Mutating a minibinder against a Devosia DUF4180 protein

The target is a DUF4180 domain-containing protein from Devosia: MCELPPEGGLLGGELTGPDLIGEAYDADPDIIVVPVIRLAPGFLDLGTRIAGEVFQKMEQYGRRLVIQGDIATEVAASKALHDFVYETNRRGHHLFVPDHAGLIARLG

The starting design is a 91-residue minibinder: SRRRLGISGLSVEIFLELVKNKRFRRRLKRRLPGFSEKEIRRYSFRVYDRHPPEDGEELPYSPREIDELADELADEFAREIFRLIREELRQ

Backbone model:
Amino acid sequence: MCELPPEGGLLGGELTGPDLIGEAYDADPDIIVVPVIRLAPGFLDLGTRIAGEVFQKMEQYGRRLVIQGDIATEVAASKALHDFVYETNRRGHHLFVPDHAGLIARLG
Amino acid sequence: SRRRLGISGLSVEIFLELVKNKRFRRRLKRRLPGFSEKEIRRYSFRVYDRHPPEDGEELPYSPREIDELADELADEFAREIFRLIREELRQ
Repeated sequence: MCELPPEGGLLGGELTGPDLIGEAYDADPDIIVVPVIRLAPGFLDLGTRIAGEVFQKMEQYGRRLVIQGDIATEVAASKALHDFVYETNRRGHHLFVPDHAGLIARLG
Repeated sequence: SRRRLGISGLSVEIFLELVKNKRFRRRLKRRLPGFSEKEIRRYSFRVYDRHPPEDGEELPYSPREIDELADELADEFAREIFRLIREELRQ
């Protein structure tokens, strides 16, 4: 498992899923944890298809993506995002977790 | 049959083993001395992602076979990295 720092390029903007895997590669992780501050504008807007495409690439490369941080405001404002987060977490391969404690509870 | 593999012939699993292989990294760094290890790795992933695998083999490769792939493919990766960087700078 590799937890990315809050500094760096934005996932879904200048960084693709493969770019993210390359950034974390020294740890050789099967799980990459990305703080929500590293998400590009529109990542959580499902109409952009950014999140879906990133998740698909992560699956293609055999890596699990965990998005860590508080997205309660976005989830409350979008039924589609709420349902996407719920289903993602129900499947349990890729994860949305609210904080580090939630990360440990789901992966620990 | 490894002599027939180009970048697009690599399965994802074999590519991921190749990119962490120390012989491969050393050969790329020698060909790309103005770039950090992190930059070379980022562009290696970008090059691979632009060459979607055909019906590539998923057979396991021994460490020795990965070393042989490093010797065969590092120059091709380096050339493709340069090509990609030139394309990005023109935009």

The site is mostly helical. The target's Pro18, Ile21, Gly22, Tyr25 and Tyr61 offer a largely nonpolar surface, bordered by acidic Glu14, Asp19, Glu23, Asp26 and Asp28 and basic Lys57 and Arg63. The binder meets it with its first and third helices. All structures and binding outcomes here are computed predictions, and none has been measured. Each mutant is built from the best design so far.

The first mutant changes the binder's lysine 38 to threonine and phenylalanine 45 to isoleucine, and is expected to hurt badly. In helix 3, Lys38 has no steady partner, but Phe45 lies against the target's Pro18, Ile21, Gly22, Tyr25 and Tyr61. The mutant has no reliable docked position, plausibly because isoleucine cannot cover what the ring does.

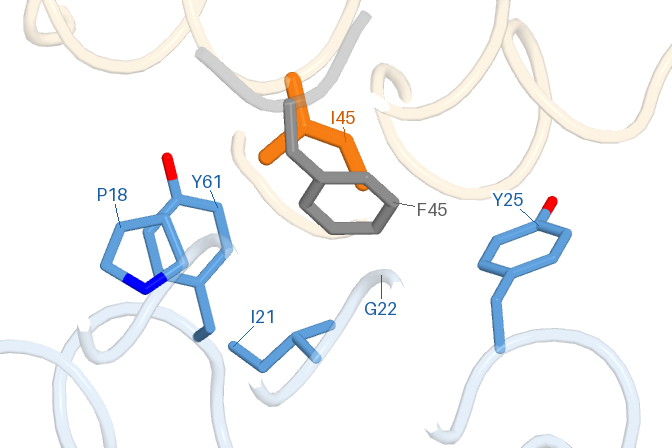
Phenylalanine 45 (gray) to isoleucine (orange), with target Pro18, Ile21, Gly22, Tyr25 and Tyr61 (blue). Throughout, dashed lines are the polar contacts of just the one model drawn; the description keeps to bonds found in a majority of the models.

Arginine 42 to glycine with arginine 46 to glutamine has a strongly negative predicted effect. Arg42 only grazes the target, while Arg46 forms a salt bridge to its Asp19 and a hydrogen bond to its Glu14 backbone. Removing positive charges beside this acidic edge may explain why docking becomes uncertain.

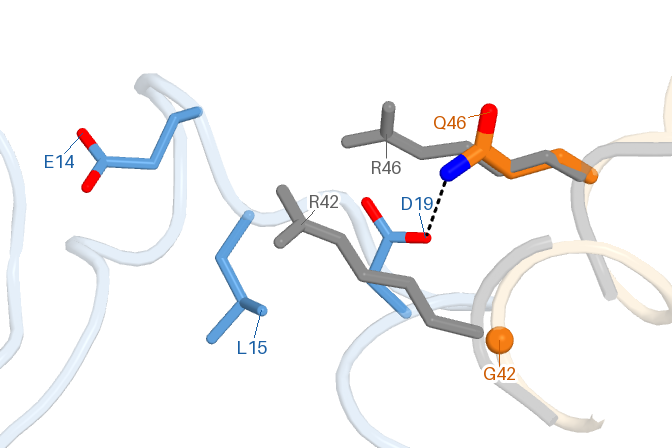
Arginine 46 to glutamine and arginine 42 to glycine, with target Glu14, Leu15 and Asp19.

Leucine 16 to proline with glutamate 17 to serine is expected to hurt greatly. Leu16's backbone hydrogen-bonds to the target's Tyr25, which Glu17 merely brushes. No convincing complex remains, perhaps because proline distorts helix 1 or the leucine side chain is missed.

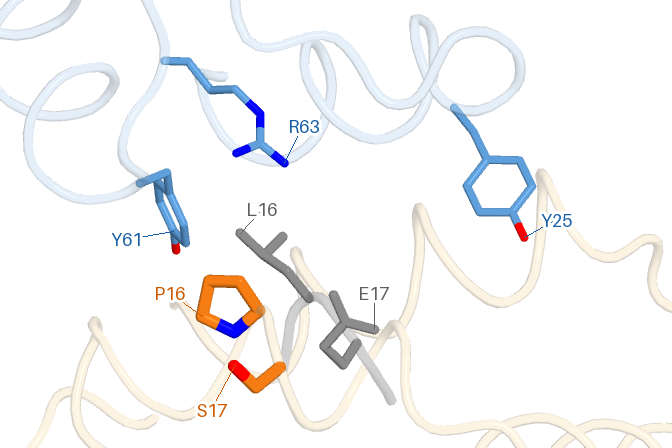
Leucine 16 to proline and glutamate 17 to serine, with target Tyr25, Tyr61 and Arg63.

Proline 52 to methionine is expected to help. The proline in helix 3 makes no lasting contact, whereas methionine rests against the target's Gln60 and Tyr61. Its long, flexible side chain seems to extend the nonpolar interface, even though the binder's Phe45 loses touch with Tyr61. This becomes the best design so far.

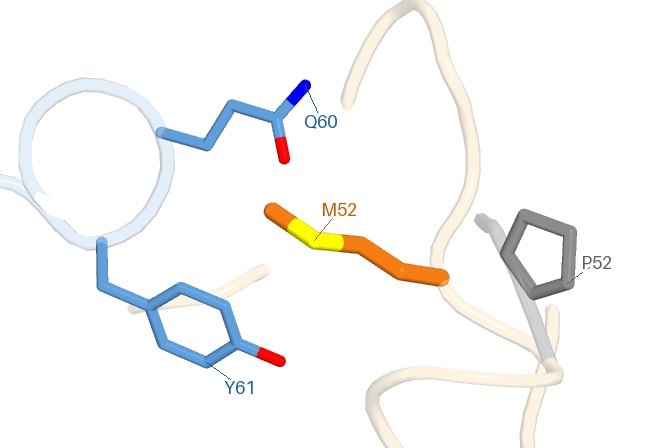
Proline 52 to methionine, with target Gln60 and Tyr61.

For arginine 64 to glutamate, the predicted effect is neutral. Neither side chain engages the target from helix 4, and the charge reversal is not kept.

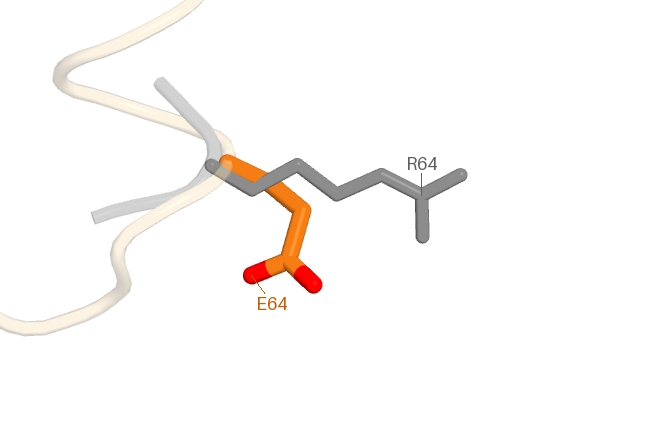
Arginine 64 to glutamate, with no target residue nearby.

Lysine 20 to isoleucine with arginine 42 to threonine is expected to hurt severely. Lys20, in helix 1, lays its hydrocarbon stem on the target's Tyr25 and pairs its charge with Asp28; Arg42 lightly touches the target's Asp19. The mutant cannot be placed with confidence. Isoleucine cannot form the salt bridge, but either mutation could be responsible.

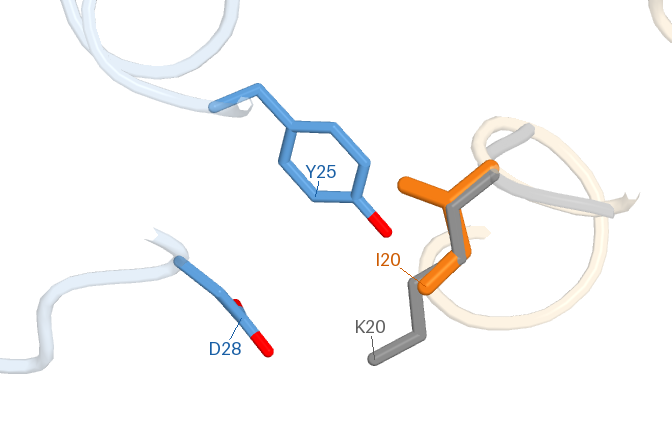
Lysine 20 to isoleucine, overlaid on the earlier design's pose, with target Tyr25 and Asp28.

Serine 44 to valine is expected to make little difference. Neither residue holds a target contact from this spot in helix 3. The binder's Leu16 gains packing against the target's Tyr25 without evident benefit, and serine stays.

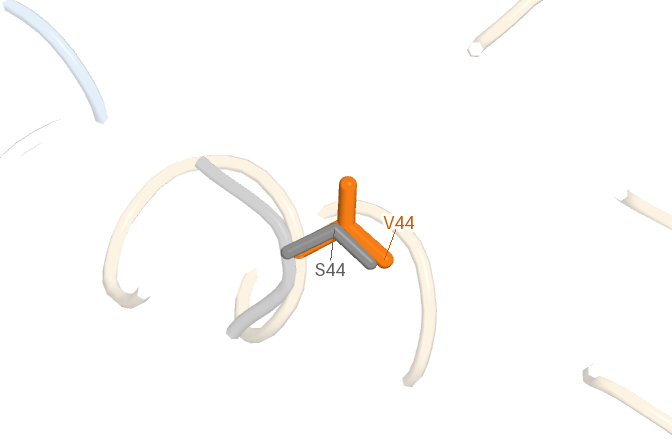
Serine 44 to valine, with no target residue nearby.

The predicted effect of leucine 16 to glutamate with tyrosine 48 to leucine is strongly negative. Beforehand, Leu16's backbone bonds to the target's Tyr25 and Tyr48 leans on its Tyr61; afterward, no dependable arrangement emerges. Both a charge beside nonpolar surface and the loss of an aromatic ring could contribute.

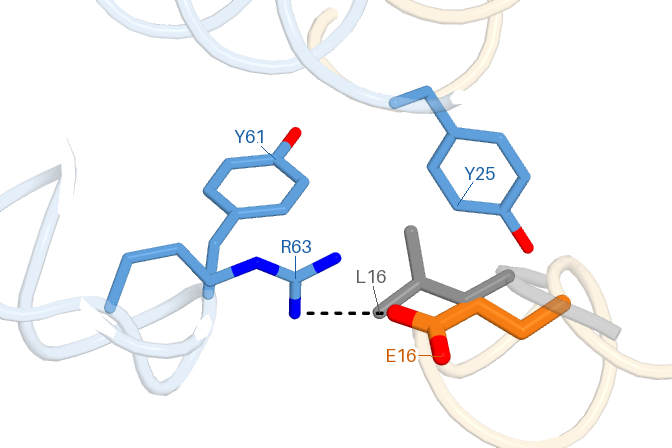
Leucine 16 to glutamate, with target Tyr25, Tyr61 and Arg63.

Arginine 42 to glutamine with arginine 46 to phenylalanine is expected to hurt a great deal. Docking again becomes uncertain with both arginines gone. Phenylalanine has bulk but cannot reproduce Arg46's bonds to the target's Asp19 and Glu14, suggesting that this edge needs charge and hydrogen-bond donors.

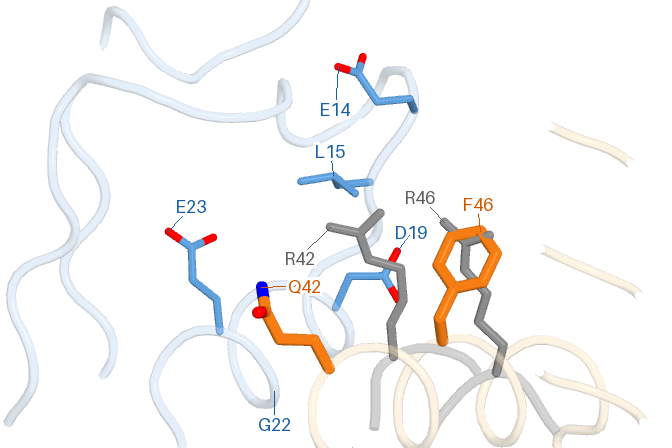
Arginine 46 to phenylalanine and arginine 42 to glutamine, with target Glu14, Asp19 and Glu23.

Lysine 20 to leucine with phenylalanine 45 to leucine has a large negative predicted effect. No trustworthy complex appears. Leucine offers neither Lys20's charge for the target's Asp28 nor Phe45's broad face for the surface around its Gly22, so being hydrophobic is probably not enough in at least one of these places.

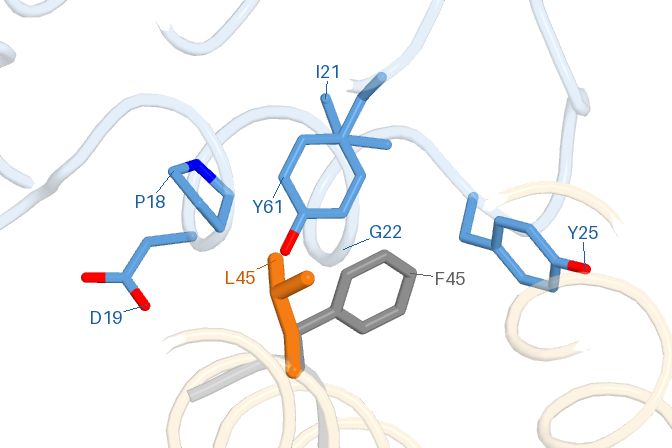
Phenylalanine 45 to leucine, overlaid on the earlier design's pose, with target Pro18, Ile21, Gly22 and Tyr25.

Arginine 41 to lysine is expected to hurt. From helix 3, arginine lies against the target's Gly22 and Tyr25 and forms a salt bridge with Asp26. Lysine keeps the bridge and hydrogen-bonds to the Gly22 backbone, but loses the packing, although the binder's Leu16 now meets Tyr25. Preserving charge apparently does not guarantee an equally good fit.

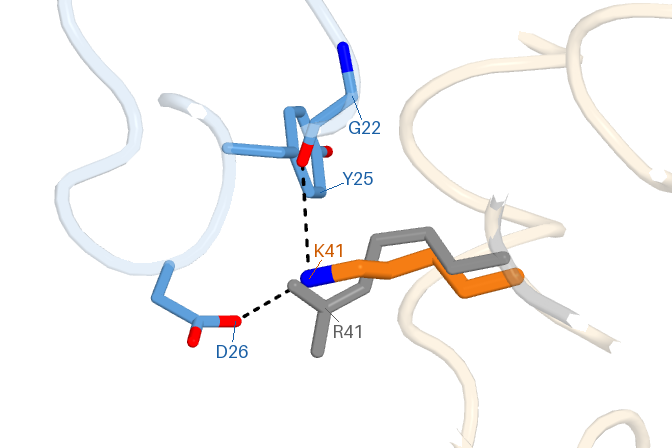
Arginine 41 to lysine, with target Gly22, Tyr25 and Asp26.

For arginine 41 to histidine with arginine 46 to tyrosine, the predicted effect is sharply negative. The arginines pair with the target's Asp26 and Asp19, respectively, and mostly uncharged rings are unlikely to do the same. The mutant finds no reliable placement.

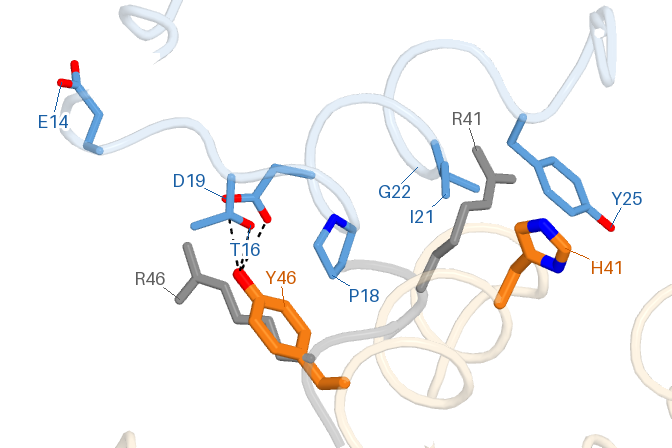
Arginine 46 to tyrosine and arginine 41 to histidine, with target Glu14, Asp19, Gly22 and Tyr25.

Alanine 70 to isoleucine is expected to neither help nor hurt. Both residues sit in helix 4 without a steady target partner. The target's Tyr25 trades packing with the binder's Arg41 for packing with Leu16, and the mutation is dropped.

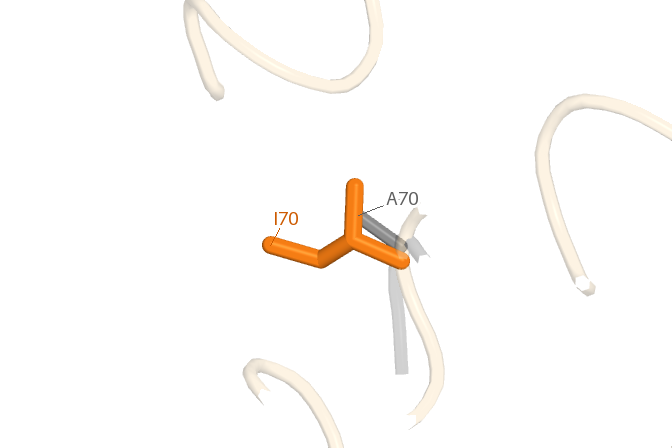
Alanine 70 to isoleucine, with no target residue nearby.

Arginine 41 to glycine with proline 53 to aspartate has a positive predicted effect. Glycine gives up arginine's packing and salt bridge, only skimming the target's Gly22, Glu23 and Tyr25. However, Arg25 in the binder's helix 2 takes over the bridge to Asp26, and the binder's Phe15 settles against the target's Tyr61. Less favorably, the binder's Glu37 approaches the like-charged Asp26, and Arg46 loses its packing against the target's Asp19.

Removing the side chain may allow a repositioning that lysine does not. Position 53 makes no steady contact either way, but replacing its proline could alter helix 3, so neither mutation can claim the gain alone. Both enter the best design so far.

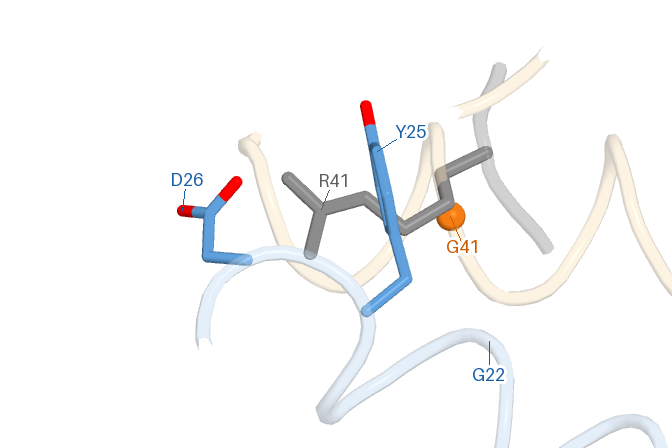
Arginine 41 to glycine, with target Gly22, Tyr25 and Asp26.

Lysine 29 to glutamate leaves predicted binding about the same. This helix 2 position has no regular contact with either charge, and lysine is retained.

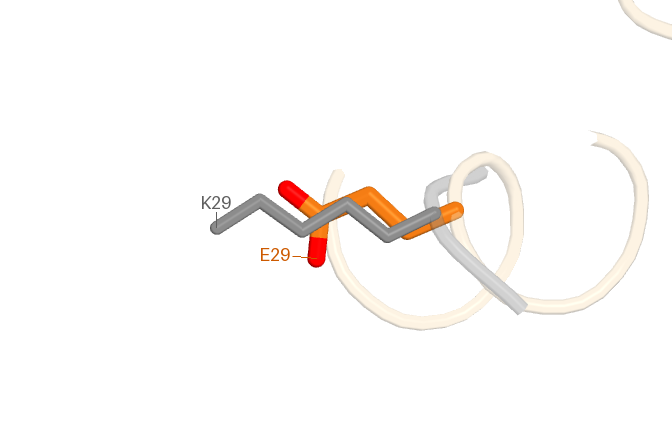
Lysine 29 to glutamate, with no target residue nearby.

Lysine 38 to arginine has a neutral predicted effect. Lys38 by now rests against the target's Glu23, and arginine makes a salt bridge there instead. Surface salt bridges compete with water, which may be why the exchange gains nothing. It is not carried forward.

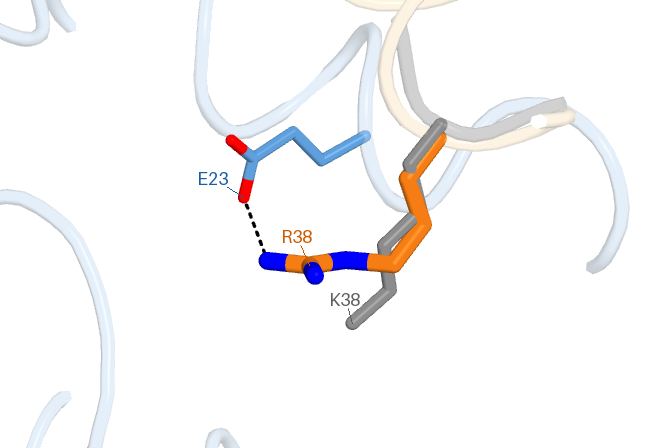
Lysine 38 to arginine, with target Glu23.

Valine 19 to alanine with glutamate 37 to aspartate is expected to help. In helix 1, alanine touches the target's Tyr25 as valine does, and in helix 3, aspartate still holds a negative charge near the target's Asp26. Both side chains shrink, but the contacts do not explain the gain. The pair joins the best design so far.

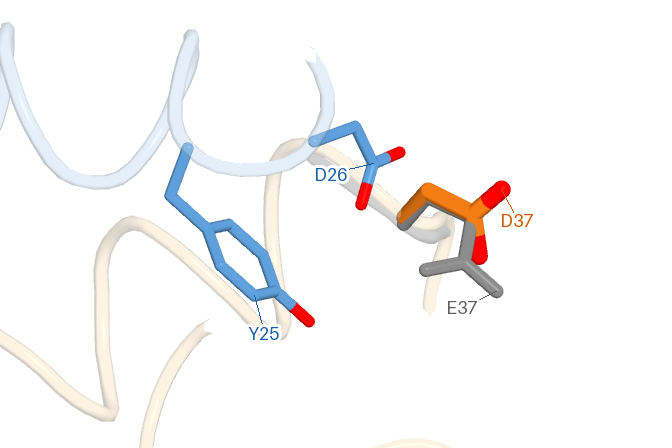
Glutamate 37 to aspartate, with target Tyr25 and Asp26.

Leucine 16 to alanine is expected to hurt badly. Leucine at this stage only brushes the target's Tyr61 and Arg63, and alanine makes no steady contact. So small a loss hardly explains the result; leucine may also support the binder's own structure.

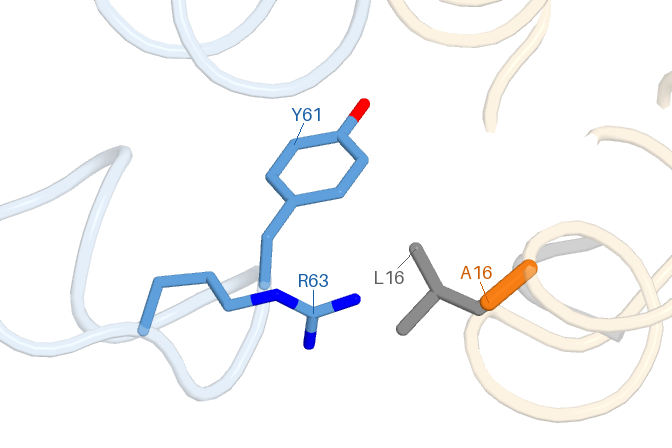
Leucine 16 to alanine, with target Tyr61 and Arg63.

The predicted effect of arginine 42 to tyrosine is strongly negative. Once peripheral, Arg42 now lies against the target's Asp19 and Glu23 and forms a salt bridge with the latter. With tyrosine, docking is uncertain, probably because a neutral ring suits this acidic patch poorly.

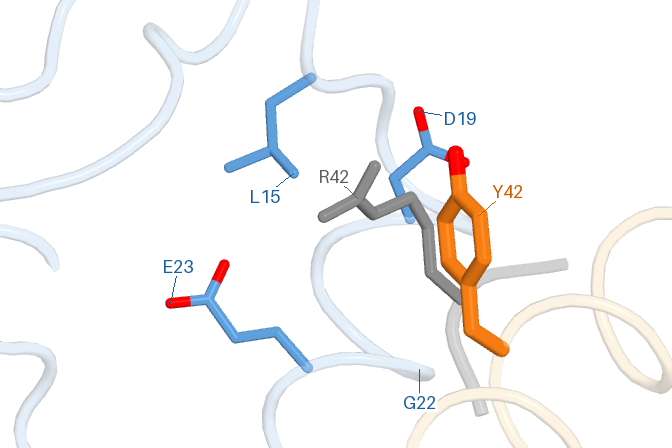
Arginine 42 to tyrosine, with target Leu15, Asp19, Gly22 and Glu23.

The best design overall carries Ala19, Asp37, Gly41, Met52 and Asp53. It has a confidently modelled interface and is predicted to bind far better than the start: SRRRLGISGLSVEIFLELAKNKRFRRRLKRRLPGFSDKEIGRYSFRVYDRHMDEDGEELPYSPREIDELADELADEFAREIFRLIREELRQ

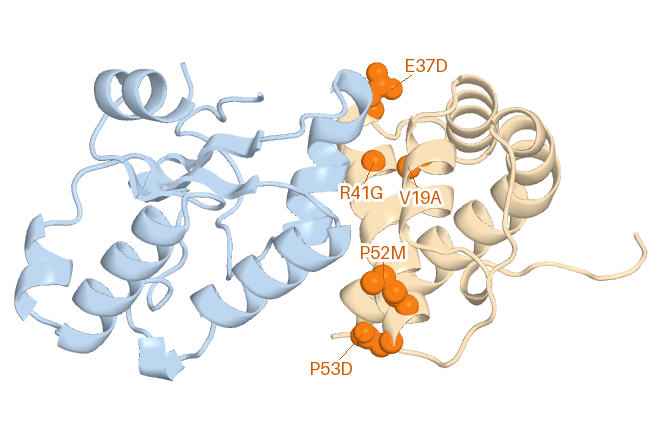
The final complex, with the target pale blue, the binder pale orange and side chains that differ from the start as orange spheres.

The predictions favor a binder that covers the target's nonpolar surface and answers the charges around it. At the center is aromatic Phe45, over the target's Pro18, Ile21, Gly22 and both site tyrosines. The binder's Val12, Phe15, Tyr48 and long, nonpolar Met52 surround the target's Tyr61, while small Ala19 and the stem of Lys20 meet its Tyr25. Around the rim, the binder's positive Lys20, Arg25, Arg42 and Arg46 pair with the target's Asp28, Asp26, Glu23 and Asp19, respectively. The binder's Asp49, never mutated here, bonds to the target's Lys57 and Tyr61.

The predictions argue against shrinking Leu16 or putting a neutral ring at 42. From paired mutations only, they also disfavor an aliphatic residue at 45 and loss of charge at 20 or 46. Position 41 can do without a side chain, at least alongside Asp53 and with Arg25 serving the target's Asp26, and single changes that make no target contact are expected to offer little.